Shaping a nanobody against a SnoaL-like domain protein

A helix-borne glutamate stood out among the leucines and valines of the binding site on the SnoaL-like domain protein from Roseovarius. Nearby, the target's strands offered a broad, partly aromatic surface.

Target sequence: MSDHDHLMDLFQRYEAALQSGDSGACAACYAEDAEYVASAMAPVRGRAAIRDLHDELFLVGVKKWSLHVRSITVSGWMAYSRQAVLSDGTGSDVMLVAVKGTDGVWLIQAEAEIPRR

Starting nanobody: EVQLLESGGGLVQPGGSLRLSCAASGFTFSRAFMSWVRQAPGKGPEWVSGISSTGSITYYADSVKGRFTISRDNSKNTLYLQMNSLRAEDTAVYYCAKLGVPGLFFEIDYRGQGTLVTVSS

Backbone model:
């Protein structure tokens, strides 16, 4: 499979984990030292902290989302993807950075909010 | 109607302490991620601290870590910020904020009117 195909599989697994409310499955899509960046809080670093954050996301009200890949750019062992996260016509734009490990596995290295204007 | 009412601000000397309170109503407080944001005169807003809905996880900006403690009492619908070892650069209006999640990210949903903290000799 191409790197593009592997990245689409990664993003589909992440979407499925979001839709099922499974914070463990969400965190498994992230690198161990991954980072989550939002404008209204300090960056959250590390897979365990990202799992806890997804627990909180599911608790505080967001139940189901769809991810819509707008672009994927692959450069060697790194890729970035602009996506939209939508639920009932509301949501946010995101930038995901993924990295391919030495084992050939792509994981999310950073997920960052693209703030609305 | 969501309401957030901050109190406990005032004038304090450098090295002093203050405790801010935020009384919340009009939403399920125990299911909300809460934070404190501050704004110094002539500057943009600065996130200070956040706390998970149960209070089990707390977050701090580097500039306040070790000096400030966020807490909540879900039985009283109240958010707190204990501020110790205050410095002149902590002078700001402090806002209580309820965060929402319109996408995958916590964003300010509502904030209060603020309470002024002035650190001056």
């Amino acid at each position: 499979m191409s790197d593009h195909d592997h990245l689409m599989d990664l993003f589909q697994r992440y979407e499925a984990a979001l839709q099922s409310g499974d914070s463990g499955a969400c965190a498994a899509c992230y690198a161990e030292d991954a980072e989550y960046v939002a404008s209204a809080m300090a960056p959250v670093r590390g897979r365990a902290a990202i799992r806890d954050l997804h627990d909180e996301l599911f608790l505080v009200g967001v139940k189901k989302w769809s991810l819509h890949v707008r672009s994927i750019t692959v450069s060697g062992w790194m890729a970035y993807s602009r996506q939209a996260v939508l639920s009932d016509g509301t949501g946010s734009d995101v930038m995901l950075v993924a990295v391919k490990g030495t084992d050939g596995v792509w994981l999310i290295q950073a997920e960052a909010e693209i703030p609305r204007r | 109607e969501v309401q957030l009412l901050e109190s406990g601000g005032g004038l304090v000397q450098p090295g002093g302490s203050l405790r801010l309170s935020c009384a919340a109503s009009g939403f399920t407080f125990s299911r909300a991620f809460m934070s404190w944001v501050r704004q110094a005169p002539g500057k943009g807003p600065e996130w200070v601290s956040g706390i998970s809905s149960t209070g089990s996880i707390t977050y701090y900006a580097d500039s306040v870590k070790g000096r400030f403690t966020i807490s909540r009492d879900n039985s009283k619908n109240t958010l707190y910020l204990q501020m110790n070892s205050l410095r002149a650069e902590d002078t700001a209006v402090y806002y209580c904020a309820k965060l929402g999640v319109p996408g995958l990210f916590f964003e300010i949903d509502y904030r209060g009117q603020g309470t002024l903290v002035t650190v001056s000799s």

All structures and effects described here came from computational predictions of the complex and its interface, not from measurements. Residues are numbered sequentially along each chain, without an antibody numbering scheme.

In the starting model, binder S53 in CDR2 hydrogen-bonded to that glutamate, target E56, while binder W47 and Y59 lay against target M41. In CDR3, L104 reached target L18 and V85, F105 spread over the strands, and F106 met the helix bearing E56. Each round made replacements in the parent sequence, meaning the best nanobody so far.

In round 1, L99→R was computed to be strongly unfavorable. Binder L99, at the start of CDR3, had only grazed target A40, yet the variant could not be placed reliably. A long, charged side chain probably fitted poorly beside this small nonpolar residue.

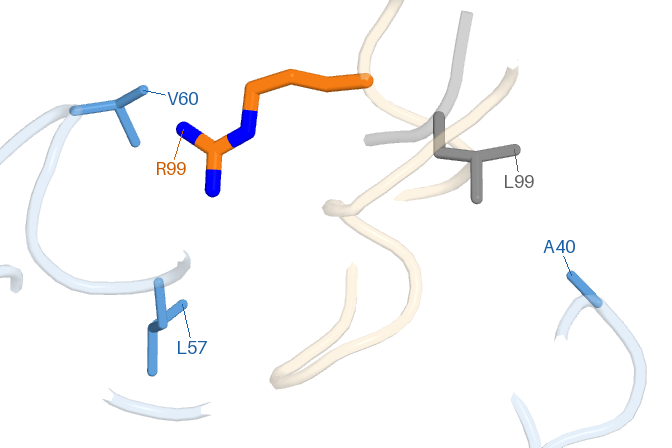
L99→R is shown with target A40, L57 and V60, with the old side chain gray, the new one orange and target residues blue. These views use one predicted model apiece and draw its polar contacts as dashes; some don't hold up in repeat predictions, and the text doesn't count them.

Round 2, R31→K + V101→I + F106→L + I108→L, was expected to hurt badly. Binder R31 and I108 had been peripheral, whereas V101 had met target L57 and V62, and F106 had covered target M41, L53, E56, L57 and V60. No dependable complex emerged. Loss of the broad ring was a plausible cause, though not an isolated one.

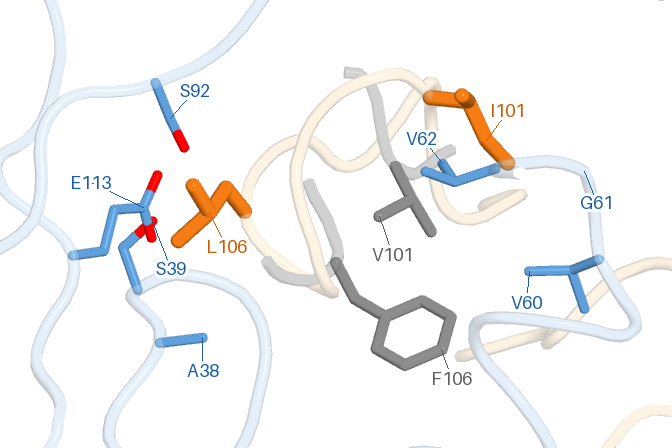
F106→L + V101→I are shown with target A38, V60 and V62.

S53→L, in round 3, was expected to give a weaker binder. Leucine kept the backbone hydrogen bond to target E56 and reached target L59 and V60, but the serine's side-chain bond disappeared, as did binder F33's contact with E56. The added nonpolar contact apparently did not repay these losses.

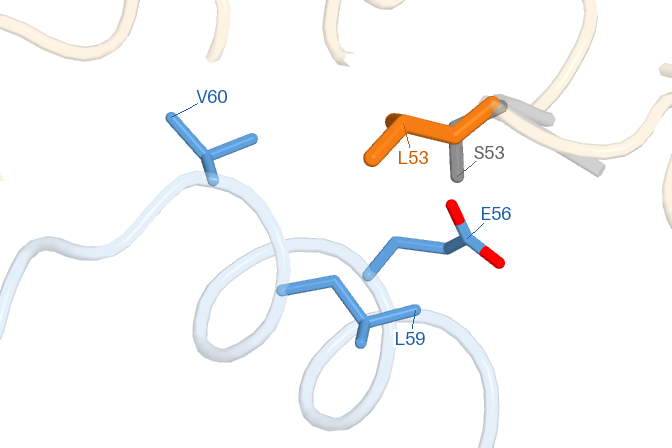
S53→L appears beside target E56, L59 and V60.

Round 4 tried G103→S, which was computed to be unfavorable. The CDR3 glycine had brushed target W65, G91 and S92, and serine added only faint contacts with target V85, S87 and T90. These contacts did not explain the decline.

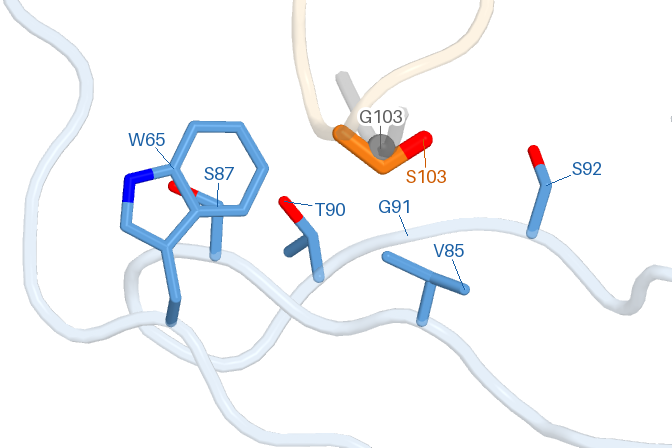
G103→S is drawn with target W65, V85, G91 and S92.

In round 5, R31→G + Y59→F was expected to hurt. Binder position 31 stayed marginal, and F59 added target V44 to its contact with M41. Although binder F33 and S52 gained helix contacts, V101 lost target L57 and F106 lost target E56 and V60. The looser fit of CDR3 may have outweighed the gains, and the starting design remained the parent sequence.

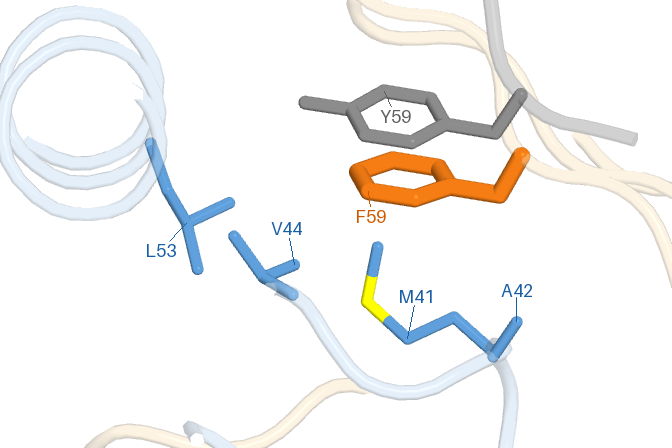
Y59→F is shown with target M41, A42, V44 and L53.

Round 6 combined S52→H + G100→S + G103→F + L104→F and was computed to be favorable. Binder H52 rested against target D52 and E56, where serine had hardly reached, and S100 skimmed target V62. F103 covered target M41, L53, E56 and L57. F104 kept target V85 and met L57 and W65, giving up leucine's contact with L18 and backbone bond to Y36. Binder F105 lost target Y36, A38 and E111.

The larger rings plausibly filled the site better, although no single replacement could be credited. All four entered the parent sequence.

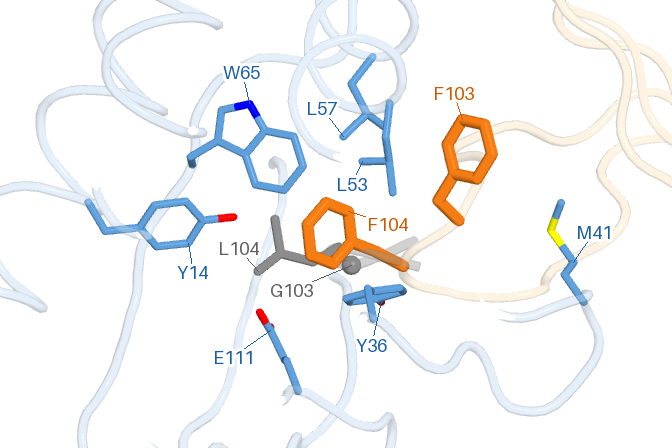
L104→F + G103→F appear among target M41, L53, L57 and W65.

Round 7, F33→Y + F104→L, was expected to give a much weaker binder, and its docking was uncertain. Binder F33 in CDR1 had touched target M41 and E56, and F104 had lain against target L57, W65 and V85. Since leucine had been accommodated at 104 in the starting design, the added hydroxyl at 33 or the altered loop context may have contributed.

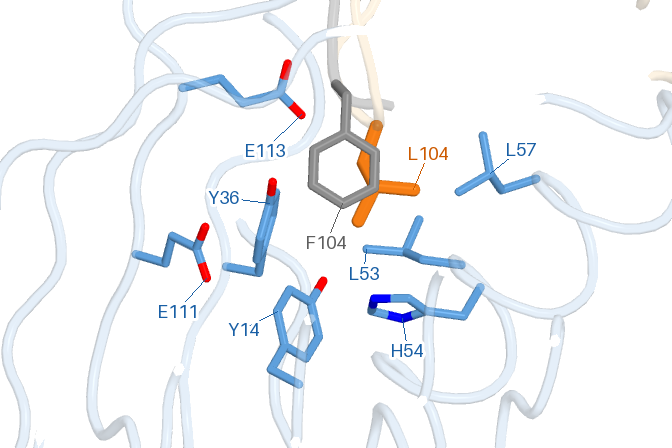
F104→L is drawn with target Y14, Y36 and L57.

A32→F + F105→M, in round 8, was computed to be highly unfavorable. Binder A32 had sat at the fringe of target E56 and V60, and F105 against target S92. Crowding in CDR1 or loss of a flat ring in CDR3 could have been responsible, but there was no trustworthy structure to distinguish them.

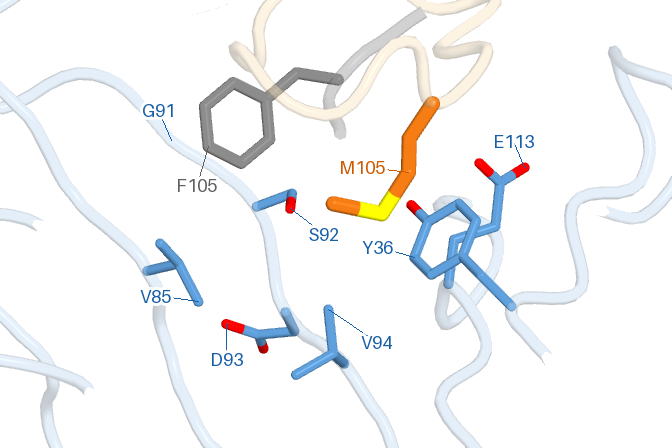
F105→M is shown with target Y36, S92 and V94.

Round 9 introduced F104→P + F105→V, which was expected to hurt severely. The rings facing target L57, W65, V85 and S92 were removed, and the nanobody found no convincing position. Both new residues offered less surface, and proline may also have distorted the loop.

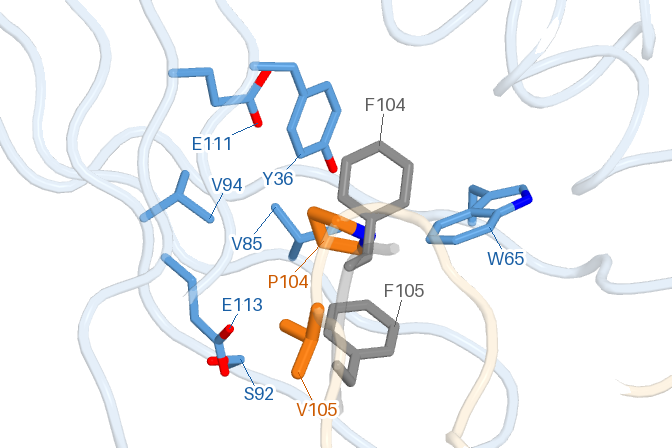
F104→P + F105→V appear with target W65, V85 and S92.

For round 10, S53→N + F104→H was computed to be very unfavorable. It altered both a hydrogen-bond partner of target E56 and the ring beside target W65, leaving the binding mode unresolved. Histidine is aromatic but polar, and probably suited the latter hydrophobic patch poorly.

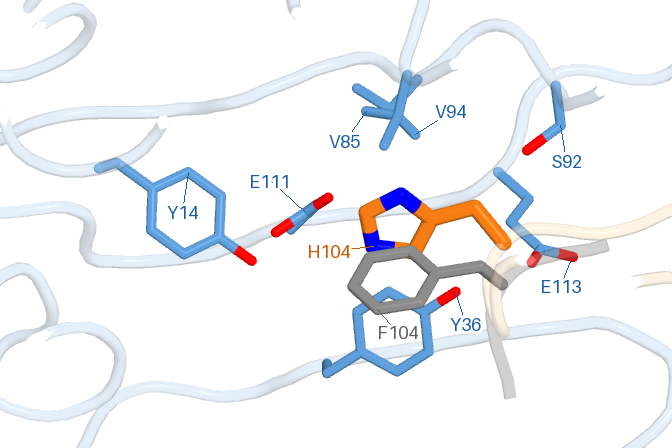
F104→H is drawn with target Y14, Y36 and V85.

With H52→K + I57→N + F104→H + E107→T, round 11 was expected to yield a far weaker binder. Binder H52 and I57 had both leaned on target D52, while E107 had only grazed target T90. No reliable arrangement was predicted. Histidine at 104 was again a suspect, but so were the changes to CDR2.

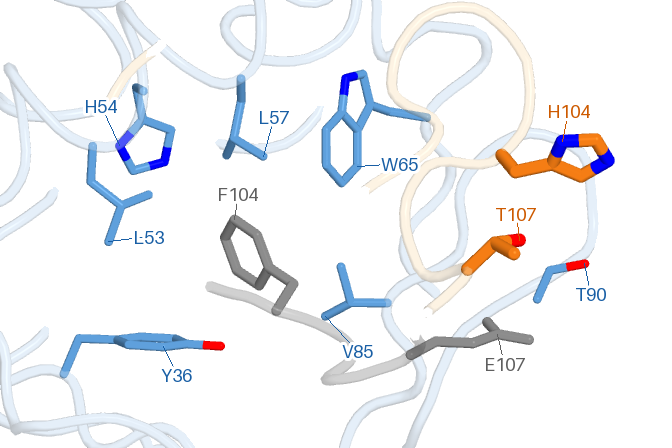
F104→H + E107→T are shown with target L57, W65, V85 and T90.

Round 12, V101→W + F104→Y, was computed to be unfavorable. Binder position 101 exchanged target V62 for L57 and V60. Y104 hydrogen-bonded to target Y14 and, through its backbone, to Y36, but left L57 and W65. The new bonds may not have made up for leaving that patch, or the bulky tryptophan may have carried its own cost.

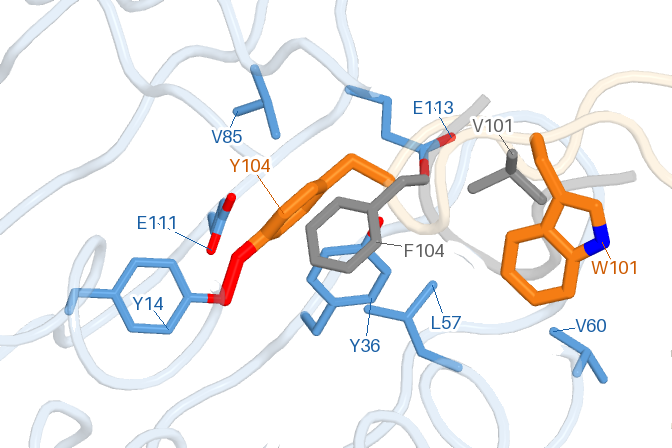
F104→Y + V101→W appear with target Y14, Y36, L57 and V60.

In round 13, H52→S + G55→S + F103→G + F104→L was expected to hurt greatly. Binder S52 hydrogen-bonded to target E56, which S55 just reached. G103 traded the ring's helix contacts for a backbone bond to target S87, and L104 left target L57 for Y14 and Y36. The nanobody shifted, and its W47 lost target M41 and A42. Removing three rings together apparently cost more than the new hydrogen bonds supplied.

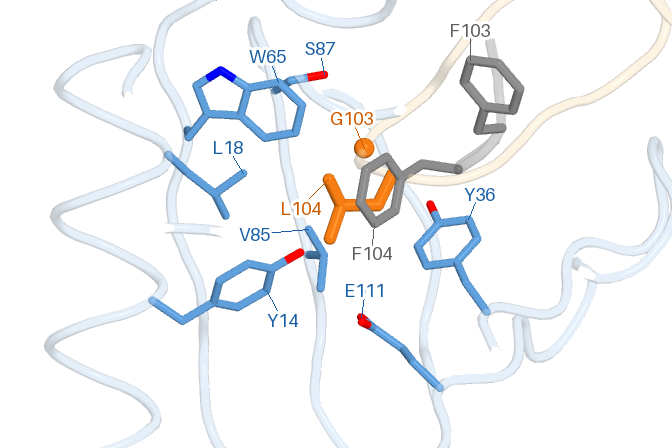
F104→L + F103→G are drawn with target Y36, W65, V85 and S87.

Round 14 tried P102→R, which was expected to help. The CDR3 proline had rested on target L57 and V60, whereas arginine made a backbone hydrogen bond to target K63. Binder V101 gained target V60, F103 gained a backbone bond to target S92, and F105 regained target Y36. Because proline restricts the backbone and lacks an amide hydrogen, the benefit may have owed more to its removal than to arginine's charge. R102 joined the parent sequence.

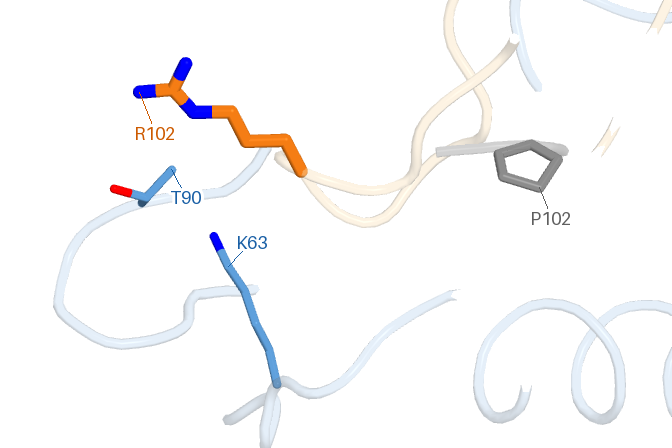
P102→R is shown with target K63 and T90.

F104→I + F106→N, in round 15, was computed to be strongly unfavorable. Binder F104 had contacted target L18, L57, W65 and V85, and F106 had lain along target L53, E56, L57 and V60. The variant had no credible placement, consistent with these largely nonpolar surfaces preferring broad hydrophobic partners.

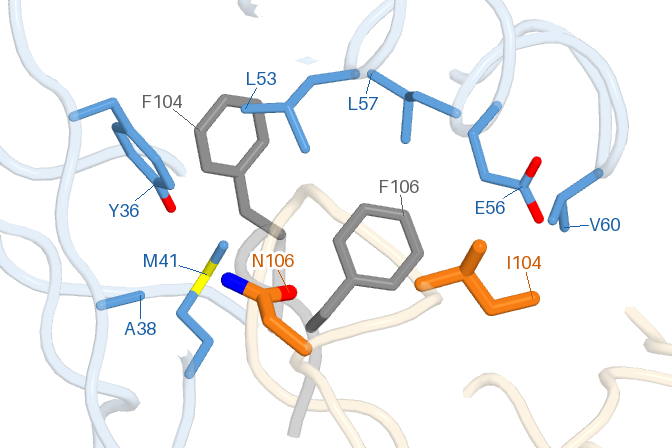
F106→N + F104→I appear with target L53, E56, L57 and V60.

Round 16 made S53→D + V101→I + R102→P + F104→G, and a much weaker binder was expected. Aspartate put a negative charge where serine had bonded to target E56, isoleucine enlarged a residue against target L57 and V60, proline returned to the position bonded to target K63, and glycine deleted the ring beside target W65. Any of these could have mattered, as the geometry was too uncertain to interpret.

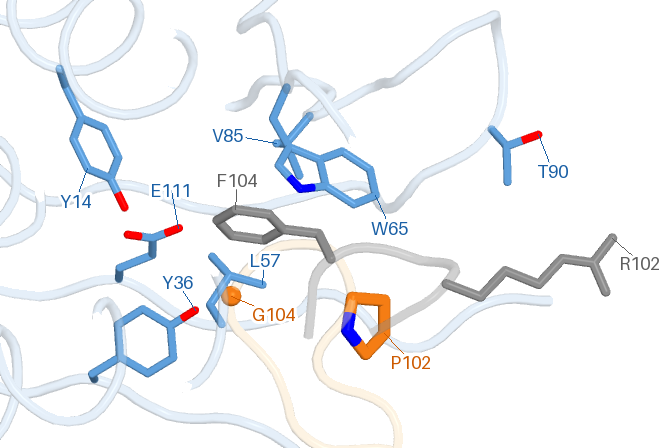
F104→G + R102→P are drawn with target L57, W65, V85 and T90.

In round 17, R31→I + F106→Y was expected to hurt substantially, and no well-defined complex resulted. Binder R31 had made only glancing contact with target L59 and V60. Suspicion therefore fell more on position 106, where a hydroxyl might have been hard to bury against target L53 and L57.

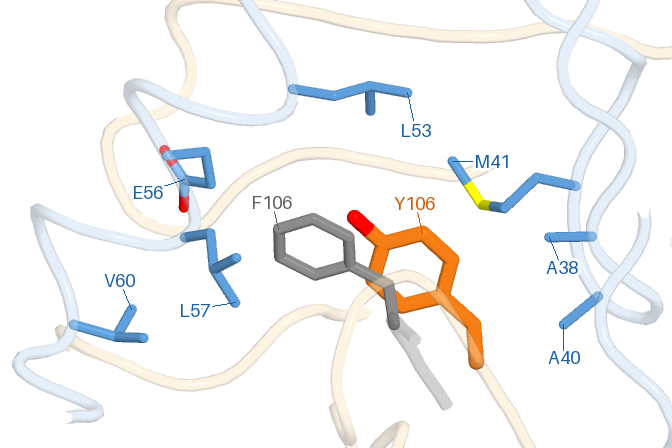
F106→Y is shown with target M41, L53, L57 and V60.

Round 18, F103→S + F105→K, was computed to be highly unfavorable. Binder F103 by then lay against target T90, G91 and R116, of which serine kept only G91. K105 retained target S92 and E113 but lost Y36, A38, V94 and E111. Binder F104 gained contacts, yet R102 lost its bond to target K63 and F106 loosened from the helix. A positive charge near target E113 apparently could not offset the lost packing.

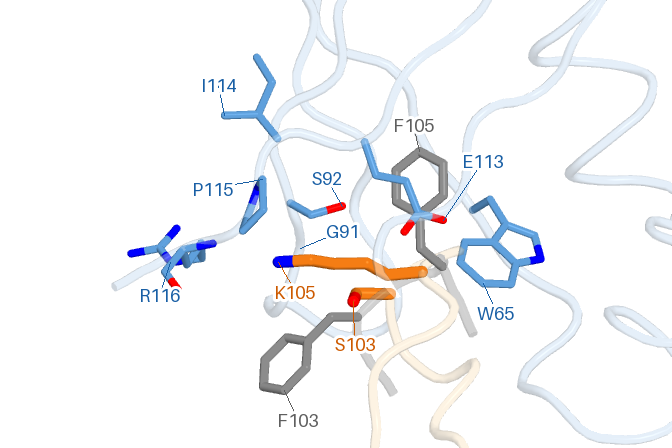
F105→K + F103→S appear with target G91, S92, E113 and R116.

In round 19, L99→F + F103→G was expected to give a stronger binder. Binder F99 settled onto target A40, which leucine had scarcely reached. G103 gave up the ring contacts and the bond to target S92 for a backbone bond to target W65. Binder V101 gained target G61 and W65 and a backbone bond to K63, while binder W47 lost its hydrogen bond to target A40.

Glycine may have let the loop fit more closely. It had also been part of the unfavorable round 13, so its value probably depended on its neighbors, and its share could not be separated from that of F99. Both replacements were kept.

The best design thus carried S52→H + L99→F + G100→S + P102→R + L104→F. It had a confidently modelled interface and was expected to be a much stronger binder than the starting nanobody.

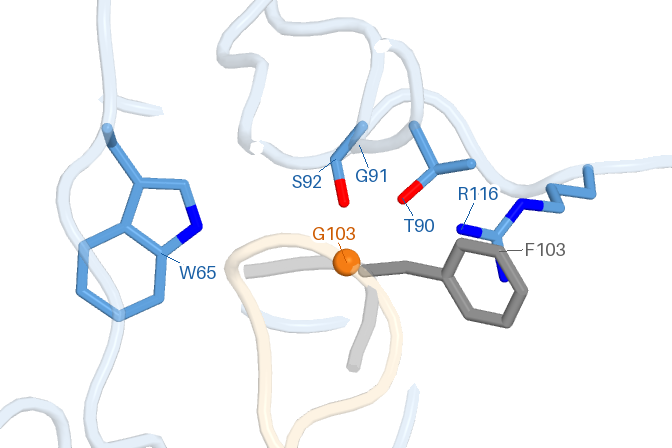
F103→G is drawn with target W65, G91, S92 and R116.

Final nanobody: EVQLLESGGGLVQPGGSLRLSCAASGFTFSRAFMSWVRQAPGKGPEWVSGIHSTGSITYYADSVKGRFTISRDNSKNTLYLQMNSLRAEDTAVYYCAKFSVRGFFFEIDYRGQGTLVTVSS

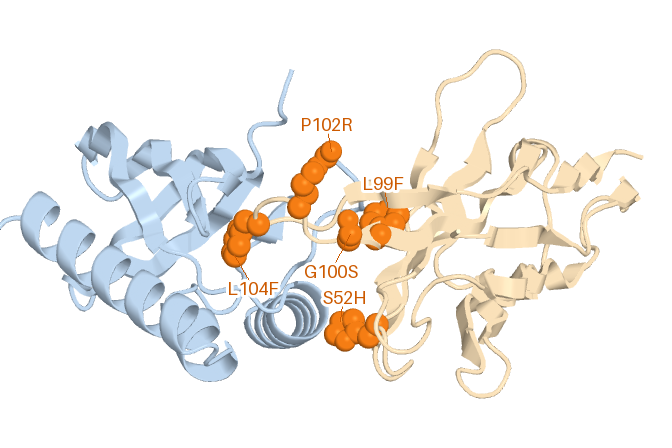
The whole final complex shows the target in pale blue and the binder in pale orange, with side chains that differ from the start as orange spheres.

Against this target, the predictions favored a hydrophobic core of phenylalanines in CDR3: F104 against target L18, Y36, L57, W65 and V85, F105 across the strands, and F106 along the helix. Every variant that replaced one of them fared worse, although each also carried other changes. Ahead of these rings, the favored loop used V101, R102 and G103 to make backbone bonds to target K63 and W65, with nonpolar F99 on target A40. Outside CDR3, the models favored a small hydrogen-bond donor at binder 53 for target E56, with H52 and F33 alongside, and retained W47 and Y59 over target M41.

The clearest things to avoid in the binder, on the evidence of single replacements, were arginine at 99, leucine at 53, proline at 102 and serine at 103. More tentatively, the predictions argued against trading the rings at 104 to 106 for smaller, more polar or charged side chains.